# A nanobody on the helices and loops of MUS81

The surface covered by this nanobody belongs to the crossover junction endonuclease MUS81 from fabids. It combines aliphatic side chains, an aspartate and accessible backbone where helices run into loops. Nothing here was tested at the bench: all structures and effects on binding are computed predictions.

Target sequence: MTVSDVFSIQLMQVPQVTEEVALAVLDLYPTLLSLARAYSLLESDVAAQEEMLRTQSNNVVNAGASKNIFHLVWGN

Starting nanobody: QVQLQESGGGLVQAGGSLRLSCAASGRTISDLQLGWFRQAPGKEREFVAAVTRLGIITYNADSVKGRFTISRDNAKNTVSLQMNSLKPEDTAVYYCAAWSYGIRYRGEYDYWGQGTQVTVSS

Modelled complex:
């Protein structure tokens, strides 16, 4: 089982994250590390972090999923 | 190293359709973001459309939304642009591009094609 496989499984446990949403996240960020690093570049701007995946995915990742993924990955 | 070659350009009447194709050689493009840009005489090169590695997310410039559709076929190592409802202002040289891993089309510019002319007459 690869790092991406574990990441996919974890994403699909998040509320509002369907298989389609999880694949869109992997399309943008193939690993948890790459996603976490993207959040770290936004430093402490929680609003921007919550919206990051929604905007980057052209709304394939809905607002709820974007927020829930951020809080899982980045610690709240 | 990737070599990109566009095809499918030509002369078409306003309201018509045209499909551009871009074939890549040298390496597979499955880990690259792909896109189309265009440049009309006297204007800066502008973004048209882009598609992510897996093809799940696409981006379109506002001026072509609803009319142009980007797609990729990683097995054939190609990217295409379906252009419908063409207008004279779509007249330009269209360039295929591929670039390194990134959030959008704004990654490092790695590879460009030579361009194909699209002319839309009224």

Residues are numbered sequentially along each chain, with no antibody numbering scheme. The starting binder engages mainly through CDR2, while Y101 in its CDR3 rests against target P30.

## R53->E

If R53->E is introduced into the binder, binding is predicted to weaken. In CDR2, R53 hydrogen-bonds to the backbone of target L26 and, through its own backbone, to target D27. The mutant cannot be placed with confidence. Glutamate lacks arginine's hydrogen-bond donors and would bring negative charge near an aspartate, so the arginine stays.

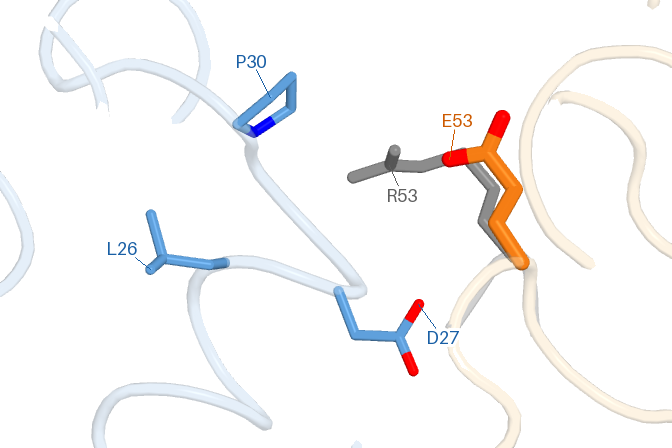
R53->E beside target L26, D27 and P30, with the old side chain gray, the new one orange and target residues blue. Here and below, any dashes link polar atoms that lie close in one sampled model; the text goes by what most predictions agree on, which may be fewer bonds.

## T58->Q

Were the binder to take on T58->Q, the expected result would be a loss of binding. Binder T58 makes a backbone hydrogen bond to target N58. Glutamine could in principle do the same, so that contact does not explain why the mutant's position becomes uncertain.

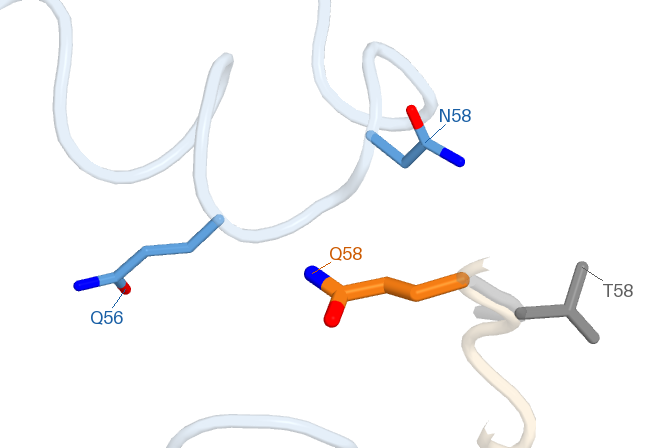
T58->Q, laid onto the earlier pose, near target Q56 and N58.

## I57->P

Consider I57->P, which tends to worsen predicted binding. Binder I57 lies against target L28 and S57, whereas the mutant has no reliable placement. Proline probably offers less nonpolar reach and may distort the CDR2 backbone.

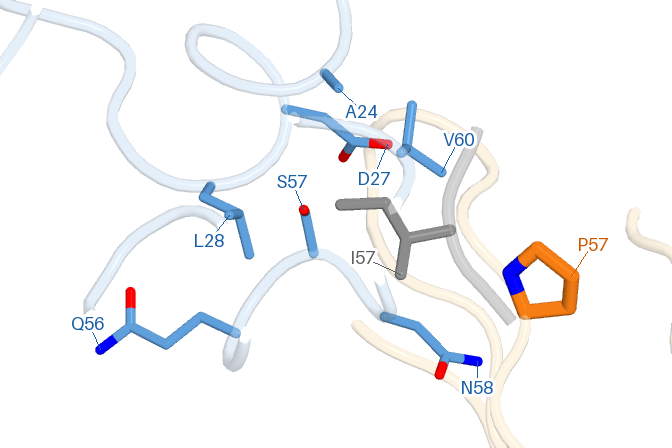
I57->P, laid onto the earlier pose, among target A24, D27, L28, Q56, S57, N58 and V60.

## T52->R

According to the prediction, the T52->R mutant binds far worse than the best design so far, still the starting nanobody. Binder T52 nestles against target D27 and hydrogen-bonds to it. Arginine might complement that charge, but no convincing complex emerges, suggesting too little room for a long side chain.

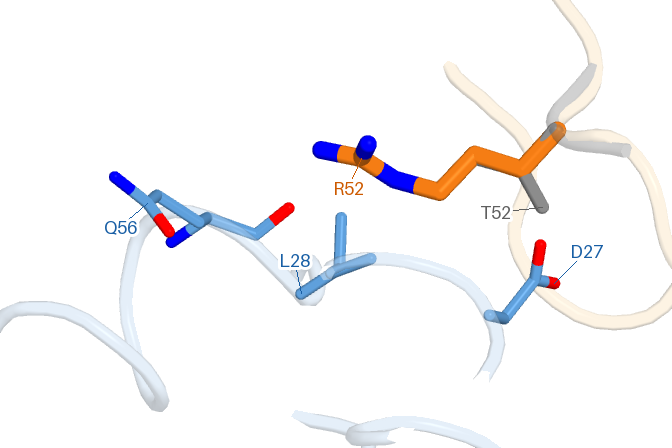
T52->R, laid onto the earlier pose, near target D27, L28 and Q56.

## G55->N/I56->W

G55->N/I56->W probably impairs binding, by the model's estimate. Binder G55 only grazes target D27, while binder I56 covers target L23, A24 and D27 and bonds to that aspartate through its backbone. The mutant's orientation is unresolved. Either enlargement could disturb the loop, and their effects cannot be separated.

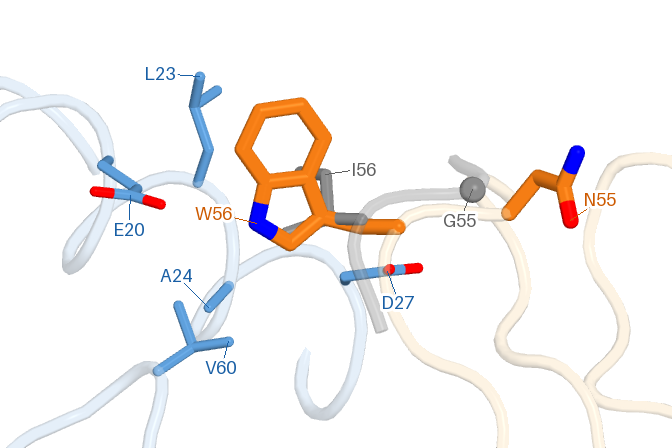
G55->N/I56->W near target E20, L23, A24, D27 and V60.

## I56->Q

If I56->Q alone is introduced, modelled binding weakens. A polar amide replaces the hydrocarbon that covers target L23 and A24, and the binder finds no dependable seat. This patch appears to prefer a compact, nonpolar partner.

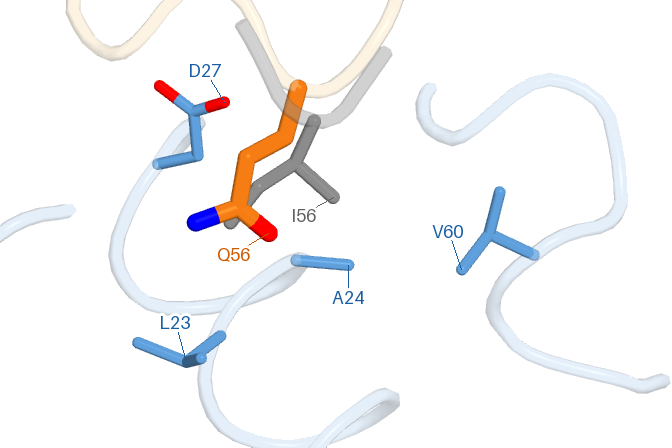
I56->Q beside target L23, A24, D27 and V60.

## L54->Y

Were the binder to take on L54->Y, the prediction would be weaker binding. Binder L54 leans on target D27 and forms a backbone hydrogen bond with it. With tyrosine the arrangement is uncertain, perhaps because this close fit depends on leucine's shape.

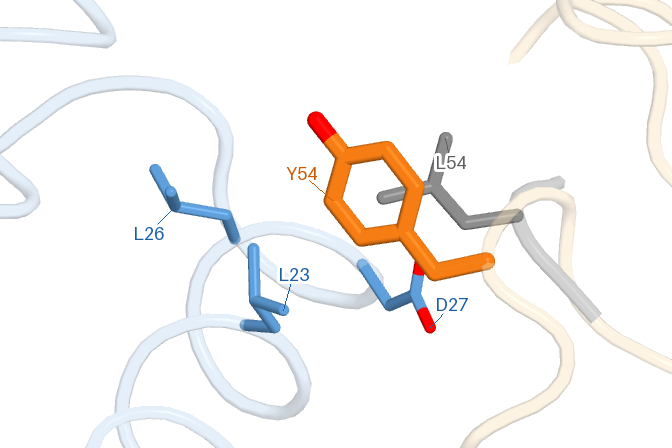
L54->Y beside target L23, L26 and D27.

## R53->H/Y101->F

Consider R53->H/Y101->F, which lowers computed binding. Histidine may be too short to reach the backbone of target L26 as arginine does, and phenylalanine removes the hydroxyl from the ring lying on target P30. The mutant yields no trustworthy structure, and neither mutation can be singled out.

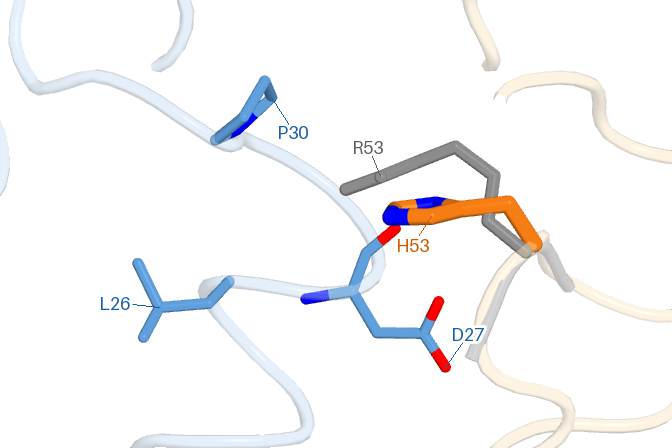
R53->H near target L26, D27 and P30.

## T52->S/G55->K

According to the prediction, the T52->S/G55->K mutant binds better than the starting nanobody. Binder S52 keeps the hydrogen bond to target D27 but gives up threonine's packing, and binder K55, like the glycine before it, scarcely brushes that residue.

More changes elsewhere. Binder Q33 in CDR1 now bonds to the backbone of target D27, binder Y101 meets target Y29, and binder G102 forms a backbone-to-backbone hydrogen bond with target L28. Binder Y59 loses its bond to the backbone of target Q56. The smaller serine may let the loops settle differently, or lysine may suit the nearby negative charge, but neither is tested alone. This pair becomes the best design so far.

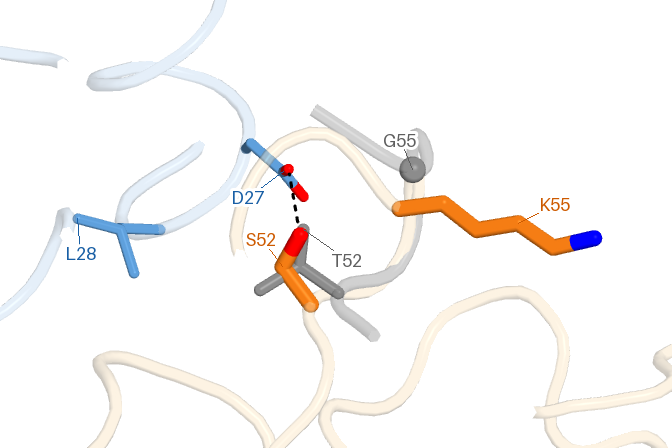
T52->S/G55->K beside target D27 and L28.

## L54->E

L54->E probably impairs binding severely, judging by the model. It puts a carboxylate where leucine lies against target D27, and no credible complex remains. The fit of leucine is presumably lost again, this time with charge repulsion added.

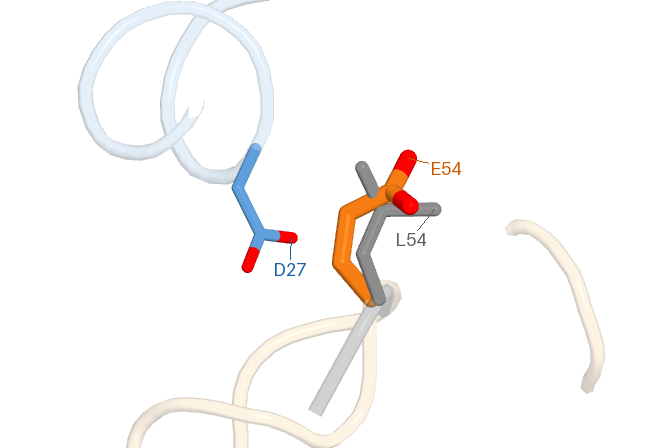
L54->E, laid onto the earlier pose, beside target D27.

## G102->M

If G102->M is introduced, predicted binding falls sharply. This CDR3 glycine comes close enough to target L28 for their backbones to hydrogen-bond. The mutant's placement is doubtful, plausibly because a side chain obstructs that approach.

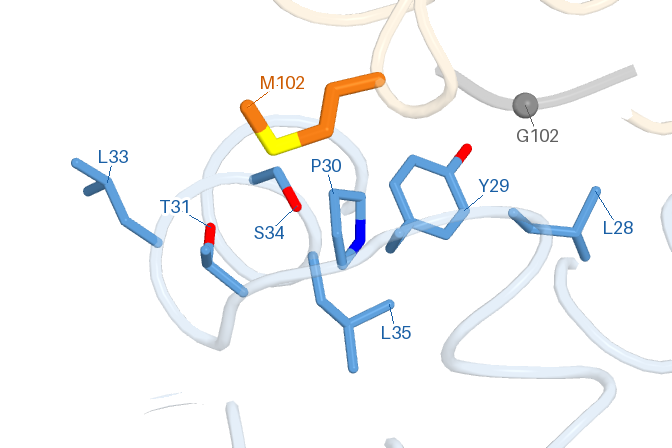
G102->M, laid onto the earlier pose, among target L28, Y29, P30, T31, L33, S34 and L35.

## L54->I/I57->L

Were the binder to take on L54->I/I57->L, the computed result would be a large loss of binding. The original side chains rest on target D27 and on target L28 and S57, respectively. Swapping isomers preserves hydrophobicity yet leaves the complex poorly defined. Branching seems to matter at one or both positions.

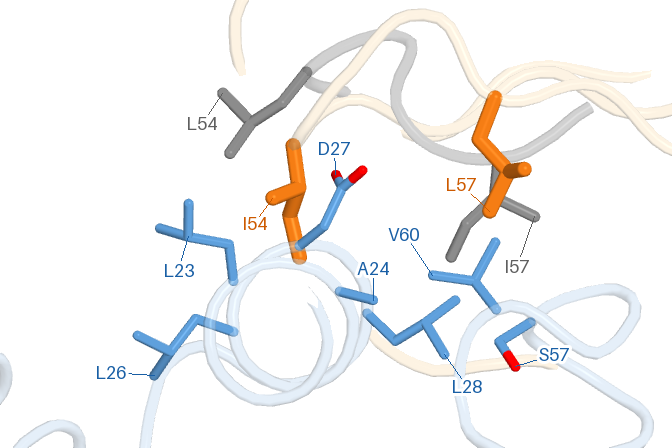
L54->I/I57->L, laid onto the earlier pose, among target L23, A24, L26, D27, L28, S57 and V60.

## Y59->Q

Consider Y59->Q, which improves predicted binding. In the best design so far, binder Y59 simply lies against target N58. Glutamine keeps that contact and adds hydrogen bonds to the backbone of target T55 and Q56. Its flexible amide seems well suited to the carbonyls at this helix end, and the mutation is carried forward.

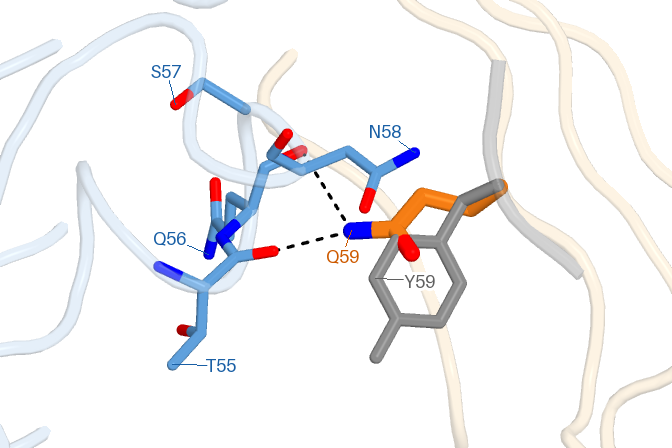
Y59->Q beside target T55, Q56, S57 and N58.

## L54->R/G102->S

According to the prediction, the L54->R/G102->S mutant binds far worse than the best design so far. It alters both the leucine against target D27 and the glycine bonded to target L28, and cannot be positioned reliably. Each site has already resisted a single substitution, so either could be responsible.

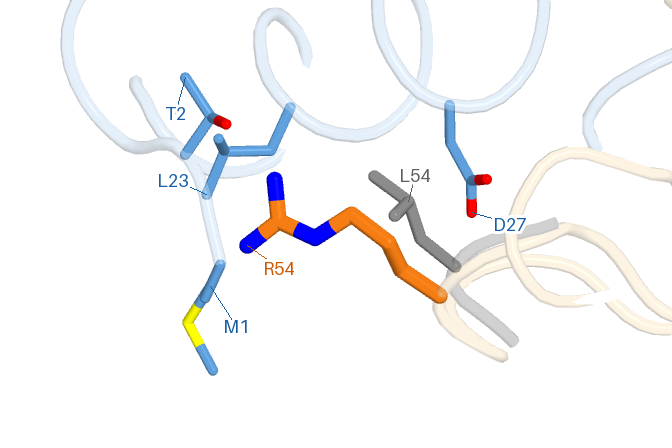
L54->R near target M1, T2, L23 and D27.

## I56->G

I56->G probably weakens binding greatly, the model indicates. Glycine removes the side chain covering target L23, A24 and D27, and the binding geometry becomes unclear. Together with the glutamine result, this suggests that the backbone bond to target D27 needs nonpolar packing alongside it.

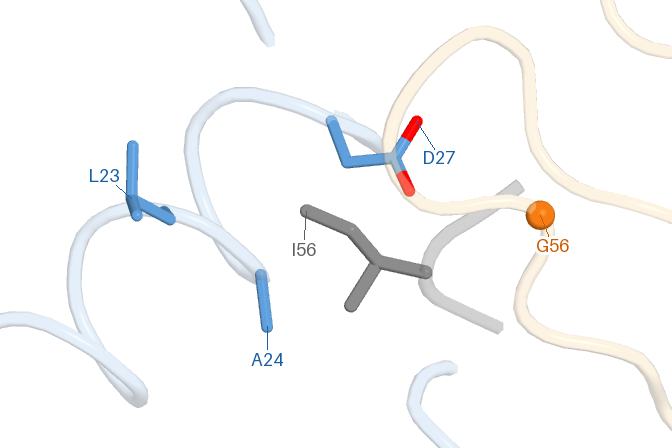
I56->G, laid onto the earlier pose, beside target L23, A24 and D27.

## Y105->I

If Y105->I is introduced, binding is predicted to improve greatly. Binder Y105, in CDR3, has no persistent target contact, and isoleucine only skims target Y29 and Q56. Its neighbour, binder R106, now packs against target L42 and forms a salt bridge with target D45. The benefit thus looks indirect: replacing the ring may let CDR3 present that arginine. The mutation is kept.

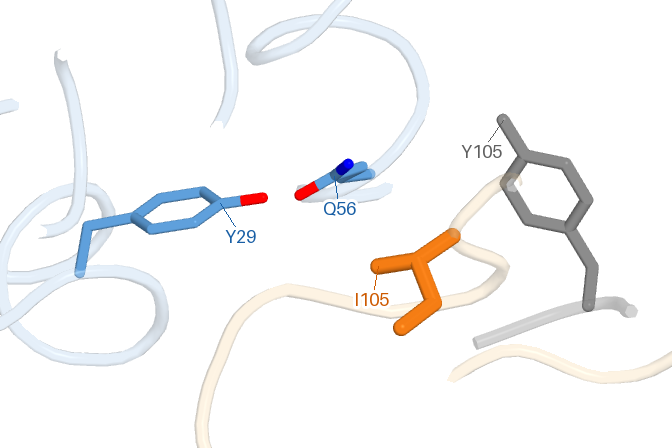
Y105->I near target Y29 and Q56, with the old binder laid onto the new pose.

## The resulting design

The best design overall carries T52->S/G55->K/Y59->Q/Y105->I. It is predicted to bind far better than the starting nanobody, with a confidently modelled interface.

Final nanobody: QVQLQESGGGLVQAGGSLRLSCAASGRTISDLQLGWFRQAPGKEREFVAAVSRLKIITQNADSVKGRFTISRDNAKNTVSLQMNSLKPEDTAVYYCAAWSYGIRIRGEYDYWGQGTQVTVSS

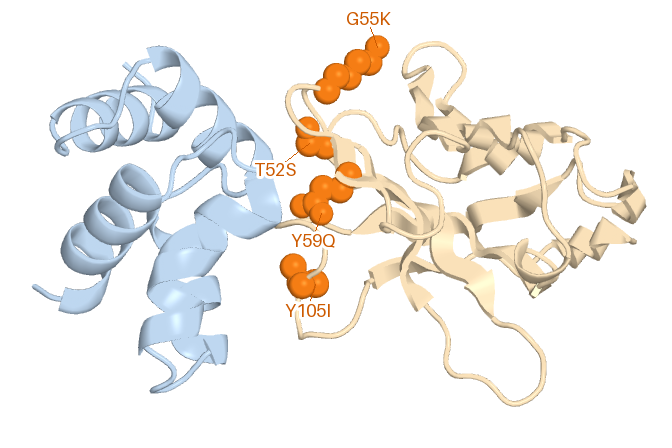
The final complex, with the target pale blue, the binder pale orange and side chains that differ from the start as orange spheres.

## What this target wants from a binder

The predictions favor a CDR2 wrapped around target D27. That means a small hydroxyl at binder position 52, arginine at 53 reaching the backbone of target L26 and D27, and leucine at 54. Isoleucines at binder 56 and 57 cover target L23, A24 and L28, and threonine is retained at binder 58. Glutamines at binder 33 and 59 bond to target backbone.

In CDR3, they favor Y101 against target Y29, P30 and S34, with G102 and I103 against target L28. Isoleucine is preferred to tyrosine at binder 105, beside an R106 that reaches target L42 and D45.

They disfavor acidic residues at binder 53 and 54, bulk at 52 or 102, proline at 57, and a polar or missing side chain at 56. Even conservative swaps among the residues packed around target D27 and L28 can be costly in the model.